User: How can a small helical binder grip a patch of exposed aromatic rings and leucine while also satisfying its polar groups? The target is a TF-B3 domain-containing protein from Saliceae.

Target: MEPAMSKVVSNSDTKNKRLEFPTESLPAFPIAEGQNSMEFVAFDRVQKPWNFKVSVRNEGRYLKPWLSGEWTDYVHYKGLRKGDKVIITTDDEENGNKRYHIRAERKHLGFWYCIDQQWL

Starting binder: NKSKKELYNEVKSIIKEAEKEGAYERIKGVAKPFYKKKGGEFTIEDLKALILILKQLREKYLEEKAQ

Here is the predicted structure of the unmutated complex.
């Protein structure tokens, strides 16, 4: 399964109300022509829904897109810190809609593992 | 709040259970380095991370075997 978006968060990402991410990931978050954002729900590993929004600016060719909505709540819930990885994946549903999933991973002693709130 | 000793023993317990389940090959990359160190050489954070890593490797193995 190829991720729709993957980013190792910085210290500022854990403090801001949004997560800037690479423009290369933007195609997974289709924004209708004439709009500058789209909203979606991502489900975590325990099927908890998280409401997110992907936005772009209308000016400047090189501005990064960003993830907002419940980002700050997600950071708090998972206890995200600098160096953690946030991963969003998609599945196609039979009706043509996308289903989004989100997880967080931490690297320790050379191994990545999924993190849950109860361990932070 | 678990003590360092309790966490260390939990790591050993998960390794032993995975061995009984036939999962040693899946977890040996974690288990071998773990046994090369004395318990006092681990932090609480190390032990908590090892528990999560081992549980997730074990769970993945068991899911694959359940077919």
């Amino acid at each position: 399964m190829e991720p729709a978006m993957s980013k190792v968060v910085s210290n500022s990402d854990t403090k801001n109300k949004r997560l800037e991410f690479p423009t290369e990931s933007l195609p997974a978050f289709p924004i209708a022509e004439g709009q500058n954002s789209m909203e979606f729900v991502a489900f975590d590993r325990v099927q908890k829904p998280w409401n997110f929004k992907v936005s772009v600016r209308n000016e400047g060719r090189y501005l990064k897109p960003w993830l907002s909505g419940e980002w700050t709540d997600y950071v708090h819930y998972k206890g995200l810190r600098k160096g953690d990885k946030v991963i969003i994946t998609t599945d196609d549903e039979e009706n043509g809609n996308k289903r989004y999933h989100i997880r967080a991973e931490r690297k320790h002693l050379g191994f990545w593992y999924c993190i849950d709130q109860q361990w932070l | 709040n678990k003590s360092k000793k309790e966490l260390y023993n939990e790591v050993k317990s998960i390794i032993k259970e995975a061995e009984k389940e036939g999962a040693y090959e899946r977890i040996k990359g974690v288990a071998k380095p773990f046994y090369k160190k004395k318990g006092g050489e681990f932090t609480i954070e190390d032990l908590k991370a090892l528990i999560l890593i081992l549980k997730q490797l074990r769970e993945k193995y068991l899911e694959e075997k359940a077919q």

Reply: It begins with helix 3 against target residues H108, L109, F111, Y113 and C114, and helix 2 touching F111. The structures are predictions, and the binding outcomes are computed from them, not measured. Below, residues numbered up to 67 are the binder's, and higher ones the target's. The baseline is the best design so far.

User: How should L52S rank against the start?

Reply: L52, on helix 3, rests on Y113. Predicted binding is about level, so the baseline stays. Serine still meets Y113, and K48 now reaches W119, perhaps offsetting the smaller side chain.

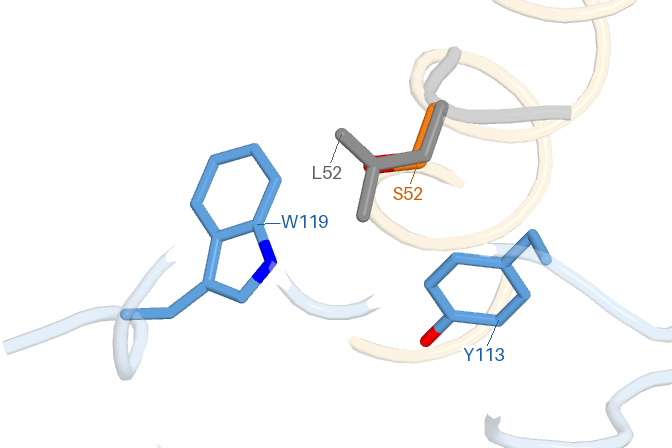
L52S beside target Y113 and W119, with the old side chain gray, the new orange and target residues blue. Dashes in these pictures mark polar contacts in a single prediction; the description keeps to bonds found in a majority of the models.

User: Would V30I+E45Y+L50E+L52F help or hurt?

Reply: V30 touches F111, L50 touches L109 and L52 touches Y113, while E45 meets H108 and forms a salt bridge with R81. The swaps are predicted to hurt badly. No reliable pose emerges, though losing the bridge and putting charge against L109 are plausible causes.

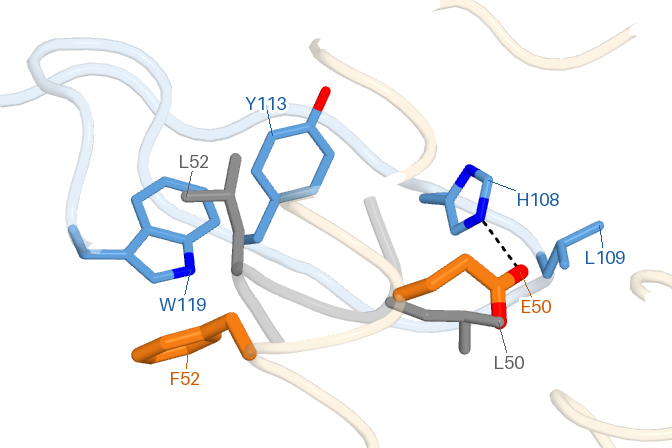
L52F and L50E near target H108, L109 and Y113.

User: How does G29D+L52I stack up?

Reply: G29, on helix 2, grazes F111, and L52 lies against Y113. The variant is predicted ahead and becomes the baseline. The contacts are unchanged, so they don't explain the gain.

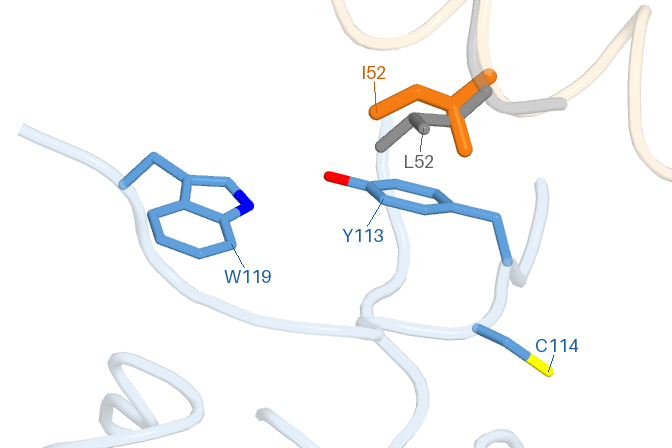
L52I beside target Y113, C114 and W119.

User: Where does E45K+D46N rank?

Reply: On helix 3, E45 pairs with R81 and touches H108, while D46 hydrogen-bonds to H108 and meets L109. Predicted binding falls far below the baseline, with no dependable pose. Lysine may repel R81, and asparagine may partner H108 less well.

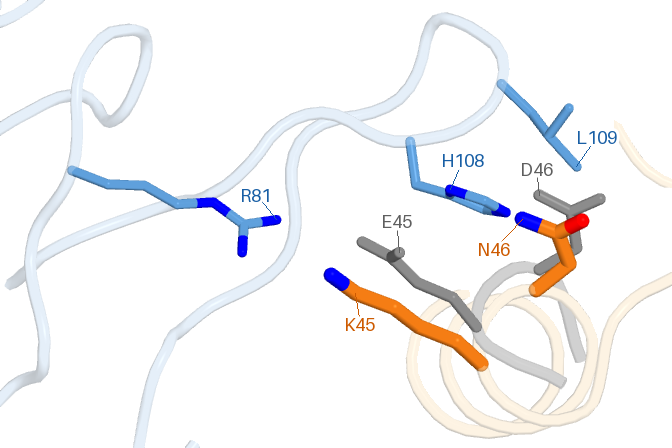
E45K and D46N with target R81, H108 and L109.

User: Does V30Y+D46S+L50M+I52L help?

Reply: V30 meets F111, D46 bonds to H108, L50 meets L109 and I52 meets Y113. The set greatly hurts modelled binding and leaves the pose uncertain. Tyrosine might crowd F111, and serine might fall short of H108.

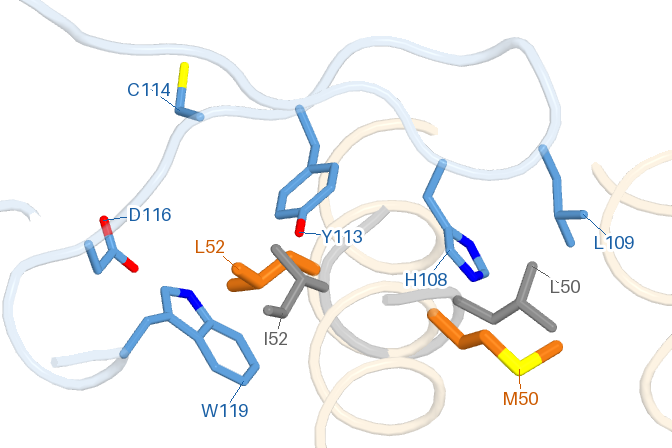
I52L and L50M near target L109, Y113 and W119.

User: How does A18G compare?

Reply: A18, in helix 1, has no lasting target contact. The prediction is roughly level, and alanine stays. Glycine makes no steady contact either, and its usual cost to a helix isn't evident.

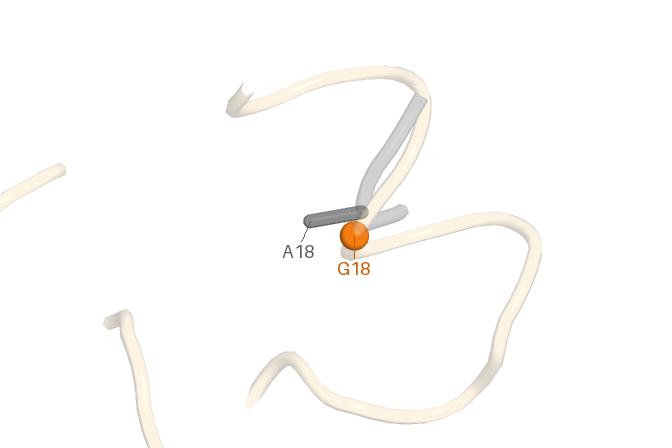
A18G, with no target residue close enough to draw.

User: How should P33F be ranked?

Reply: P33, in helix 2, has no steady hold on the target. The variant ranks above the baseline in predicted binding and replaces it. Phenylalanine lies against L109 and F111, probably burying more nonpolar surface. Removing proline may also steady the helix.

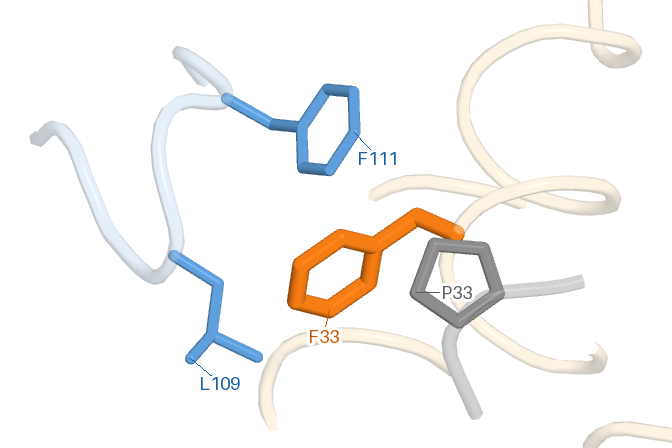
P33F beside target L109 and F111.

User: Would F33V+L50E help or hurt?

Reply: F33 covers L109 and F111, and L50 also touches L109. The pair is predicted to hurt. Valine keeps both partners, but E50 hydrogen-bonds to H108, while D46 loses that bond and its L109 contact. Poorer coverage of L109 may be the cost.

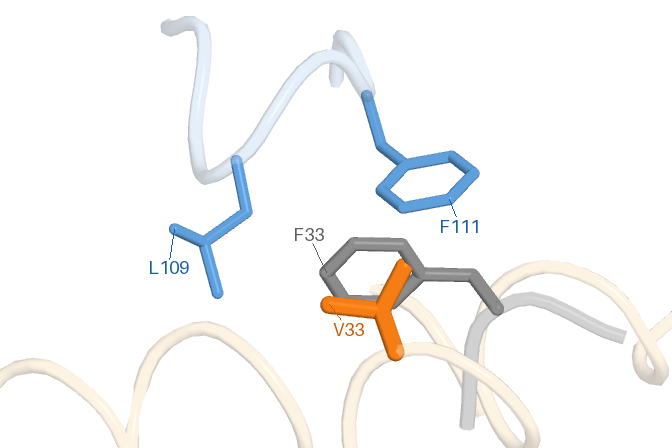
F33V beside target L109 and F111.

User: How does E17Q+L57R stack up?

Reply: Neither E17 in helix 1 nor L57 in helix 3 consistently touches the target. The variant comes out ahead in the prediction, and both swaps are kept. R57 brushes F111 and D29 settles against it, which may enclose the ring better, though neither swap is tested alone.

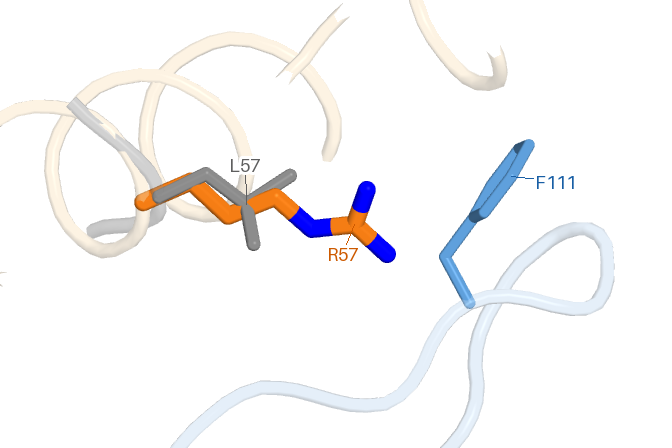
L57R near target F111.

User: Where does D29A+I52F rank?

Reply: D29 rests on F111, and I52 now spans Y113 and W119. Computed binding is far below the baseline. Alanine only skims F111, and phenylalanine keeps Y113 but loses W119. These losses apparently outweigh a new hydrogen bond from R57 to the W112 backbone.

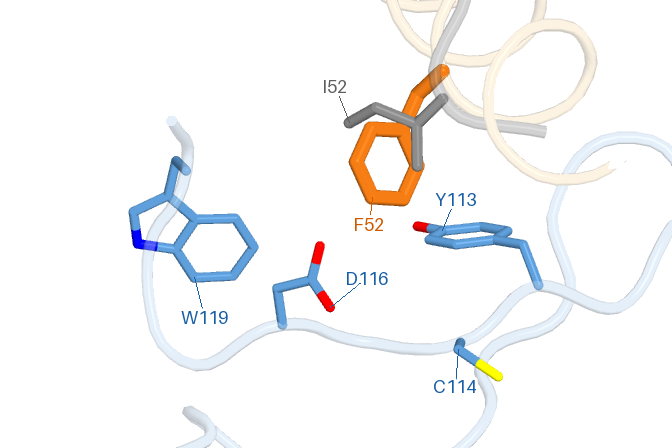
I52F near target Y113 and W119.

User: Is E41D a help or a hindrance?

Reply: E41 sits in a loop without a regular target partner. Neither, really, by the prediction, so glutamate stays. Aspartate keeps the charge and likewise finds no partner.

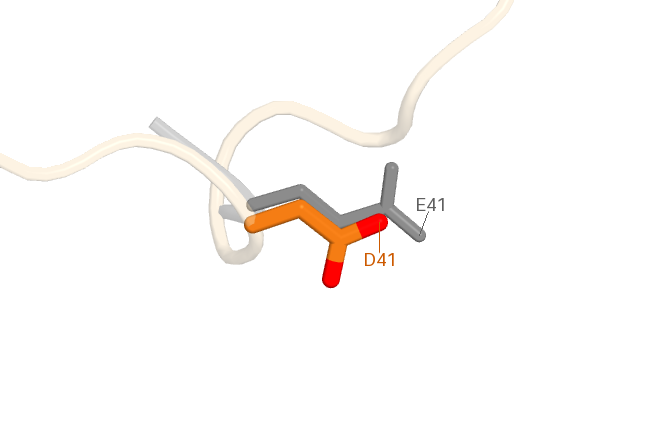
E41D, with no target residue near enough to show.

User: How does R26K+G39E+G40S+A49I compare?

Reply: A49, on helix 3, touches H108, whereas R26 in helix 2 and the two loop glycines lack stable contacts. The variant is predicted ahead, and all four swaps carry forward. I49 reaches both H108 and Y113, plausibly filling space between them. The others still don't engage the target, but may contribute indirectly.

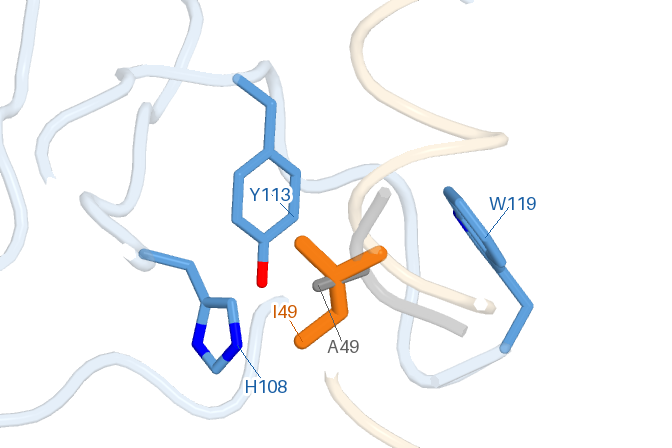
A49I with target H108, Y113 and W119.

User: How should D29N+F33A+I52T+I53V rank?

Reply: D29, F33 and I53 surround F111. F33 also meets L109, I53 meets Y113, and I52 now leans on W119. Predicted binding is below the baseline. A33 loses L109, T52 leaves W119 and just grazes Y113, and N29 only brushes F111, although V53 keeps both partners. Thinner nonpolar packing is the likely reason.

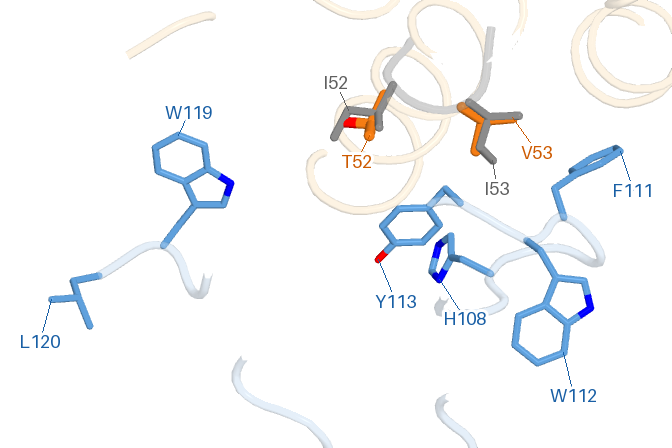
I53V and I52T near target F111, Y113 and W119.

User: Would V30M+F33Q+E45Q+I52V help or hurt?

Reply: V30 and F33 contact F111, F33 also covers L109, I52 meets W119, and E45 by now only skims H108. The set is expected to hurt greatly. M30 and Q33 hold F111, but Q33 misses L109, V52 misses W119, and D46's bond to H108 shifts to a backbone one. Several losses probably add up.

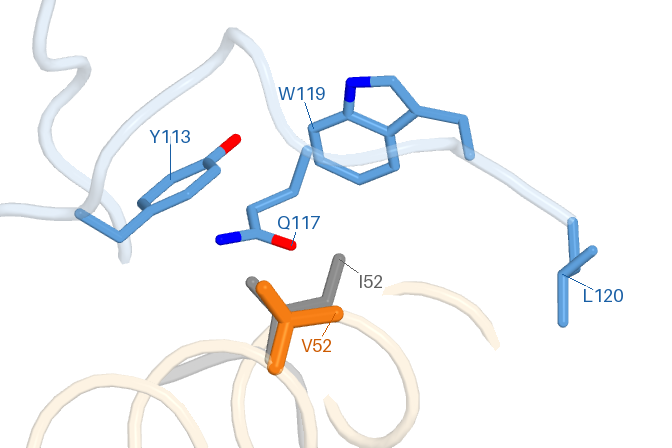
I52V near target Y113 and W119.

User: How does F33L+D46S+I52V+I53K stack up?

Reply: F33 covers L109 and F111, D46 bonds to H108, I52 meets W119, and I53 lies against F111 and Y113. The prediction puts it far behind, without a trustworthy pose. Burying lysine's charge among the rings could be costly, as could shortening D46.

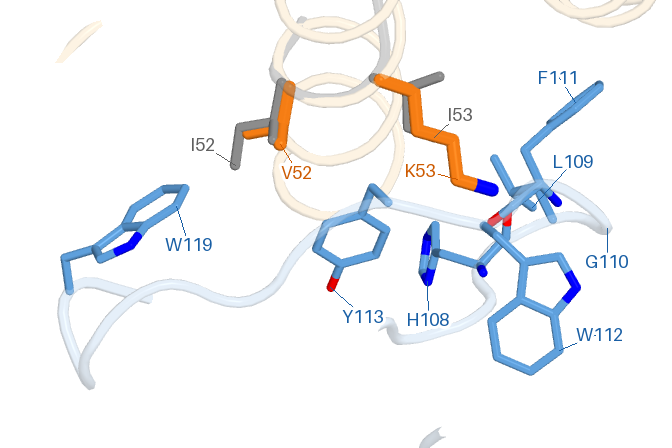
I53K and I52V laid onto the earlier design's pose, near target F111, Y113 and W119.

User: Where does I14L+F33A+I49A+I52L rank?

Reply: I14, in helix 1, has no steady contact. F33 spans L109 and F111, I49 spans H108 and Y113, and I52 touches W119. Modelled binding is below the baseline. A33 gives up L109, A49 gives up Y113, and L52 trades W119 for Y113, suggesting that the alanines leave gaps.

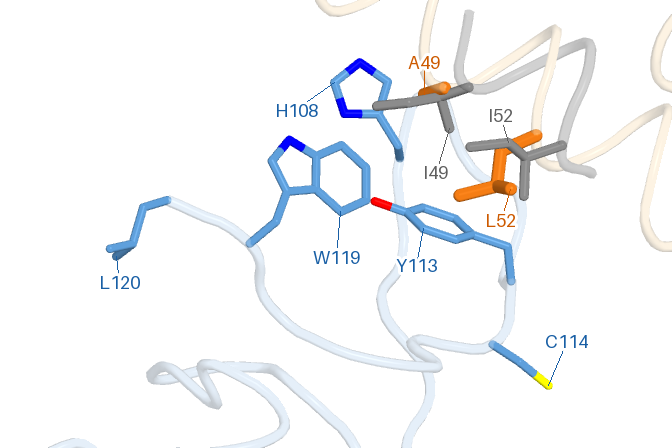
I52L and I49A near target H108, Y113 and W119.

User: Does D29F+F33V+I49N+I52N help or hurt?

Reply: D29 and F33 flank F111, with F33 also on L109, while the isoleucines cover H108, Y113 and W119. The swaps are predicted to hurt severely. No pose is reliable enough to read, but polar asparagines probably suit those rings poorly.

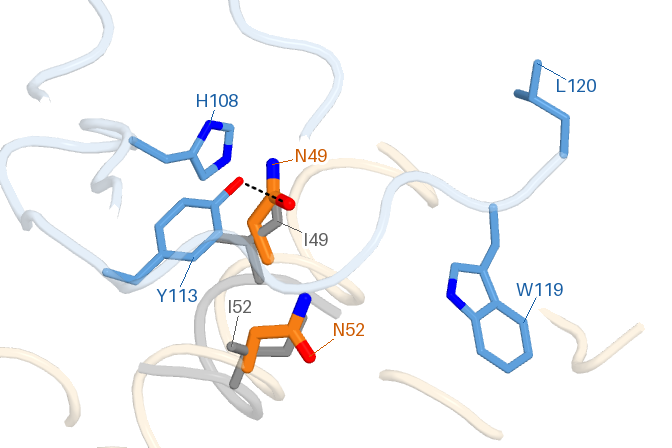
I49N and I52N near target H108, Y113 and W119.

User: Which design is best overall?

Reply: The one carrying E17Q+R26K+G29D+P33F+G39E+G40S+A49I+L52I+L57R. Its predicted binding is far better than the start's, with a confidently modelled interface.

Final binder: NKSKKELYNEVKSIIKQAEKEGAYEKIKDVAKFFYKKKESEFTIEDLKILIIILKQRREKYLEEKAQ

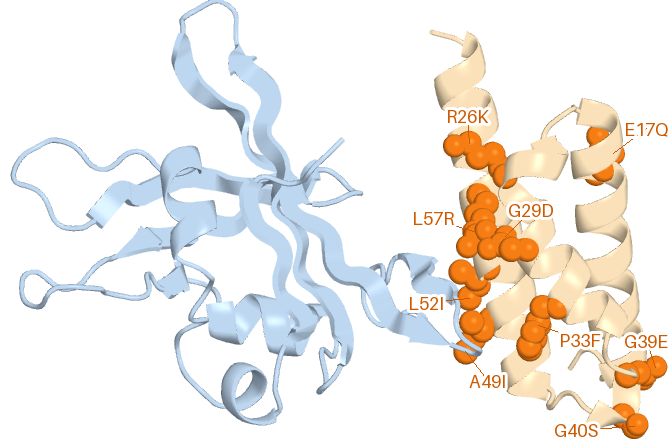
The whole final complex, target pale blue and binder pale orange, with side chains that differ from the start as orange spheres.

User: What does this target want from a binder?

Reply: The predictions favor broad nonpolar coverage of its rings and L109. From helix 2, aromatic F33 covers L109 and F111, the only gain traced to a single swap, while V30 and D29 adjoin F111. Helix 3 supplies branched aliphatic side chains: I49 for H108 and Y113, L50 for L109, I52 for W119, and I53 for F111 and Y113. Polar partners complete the site, with D46 hydrogen-bonding to H108 and Q56 to the C114 backbone.

The predictions disfavor shrinking 33 or 49, placing charge at 50 or 53, replacing D46, reversing the charge at 45, and putting phenylalanine at 52. These warnings all come from combined swaps, so each is an inference, and the level result for L52S shows that a small polar residue at the interface isn't always costly.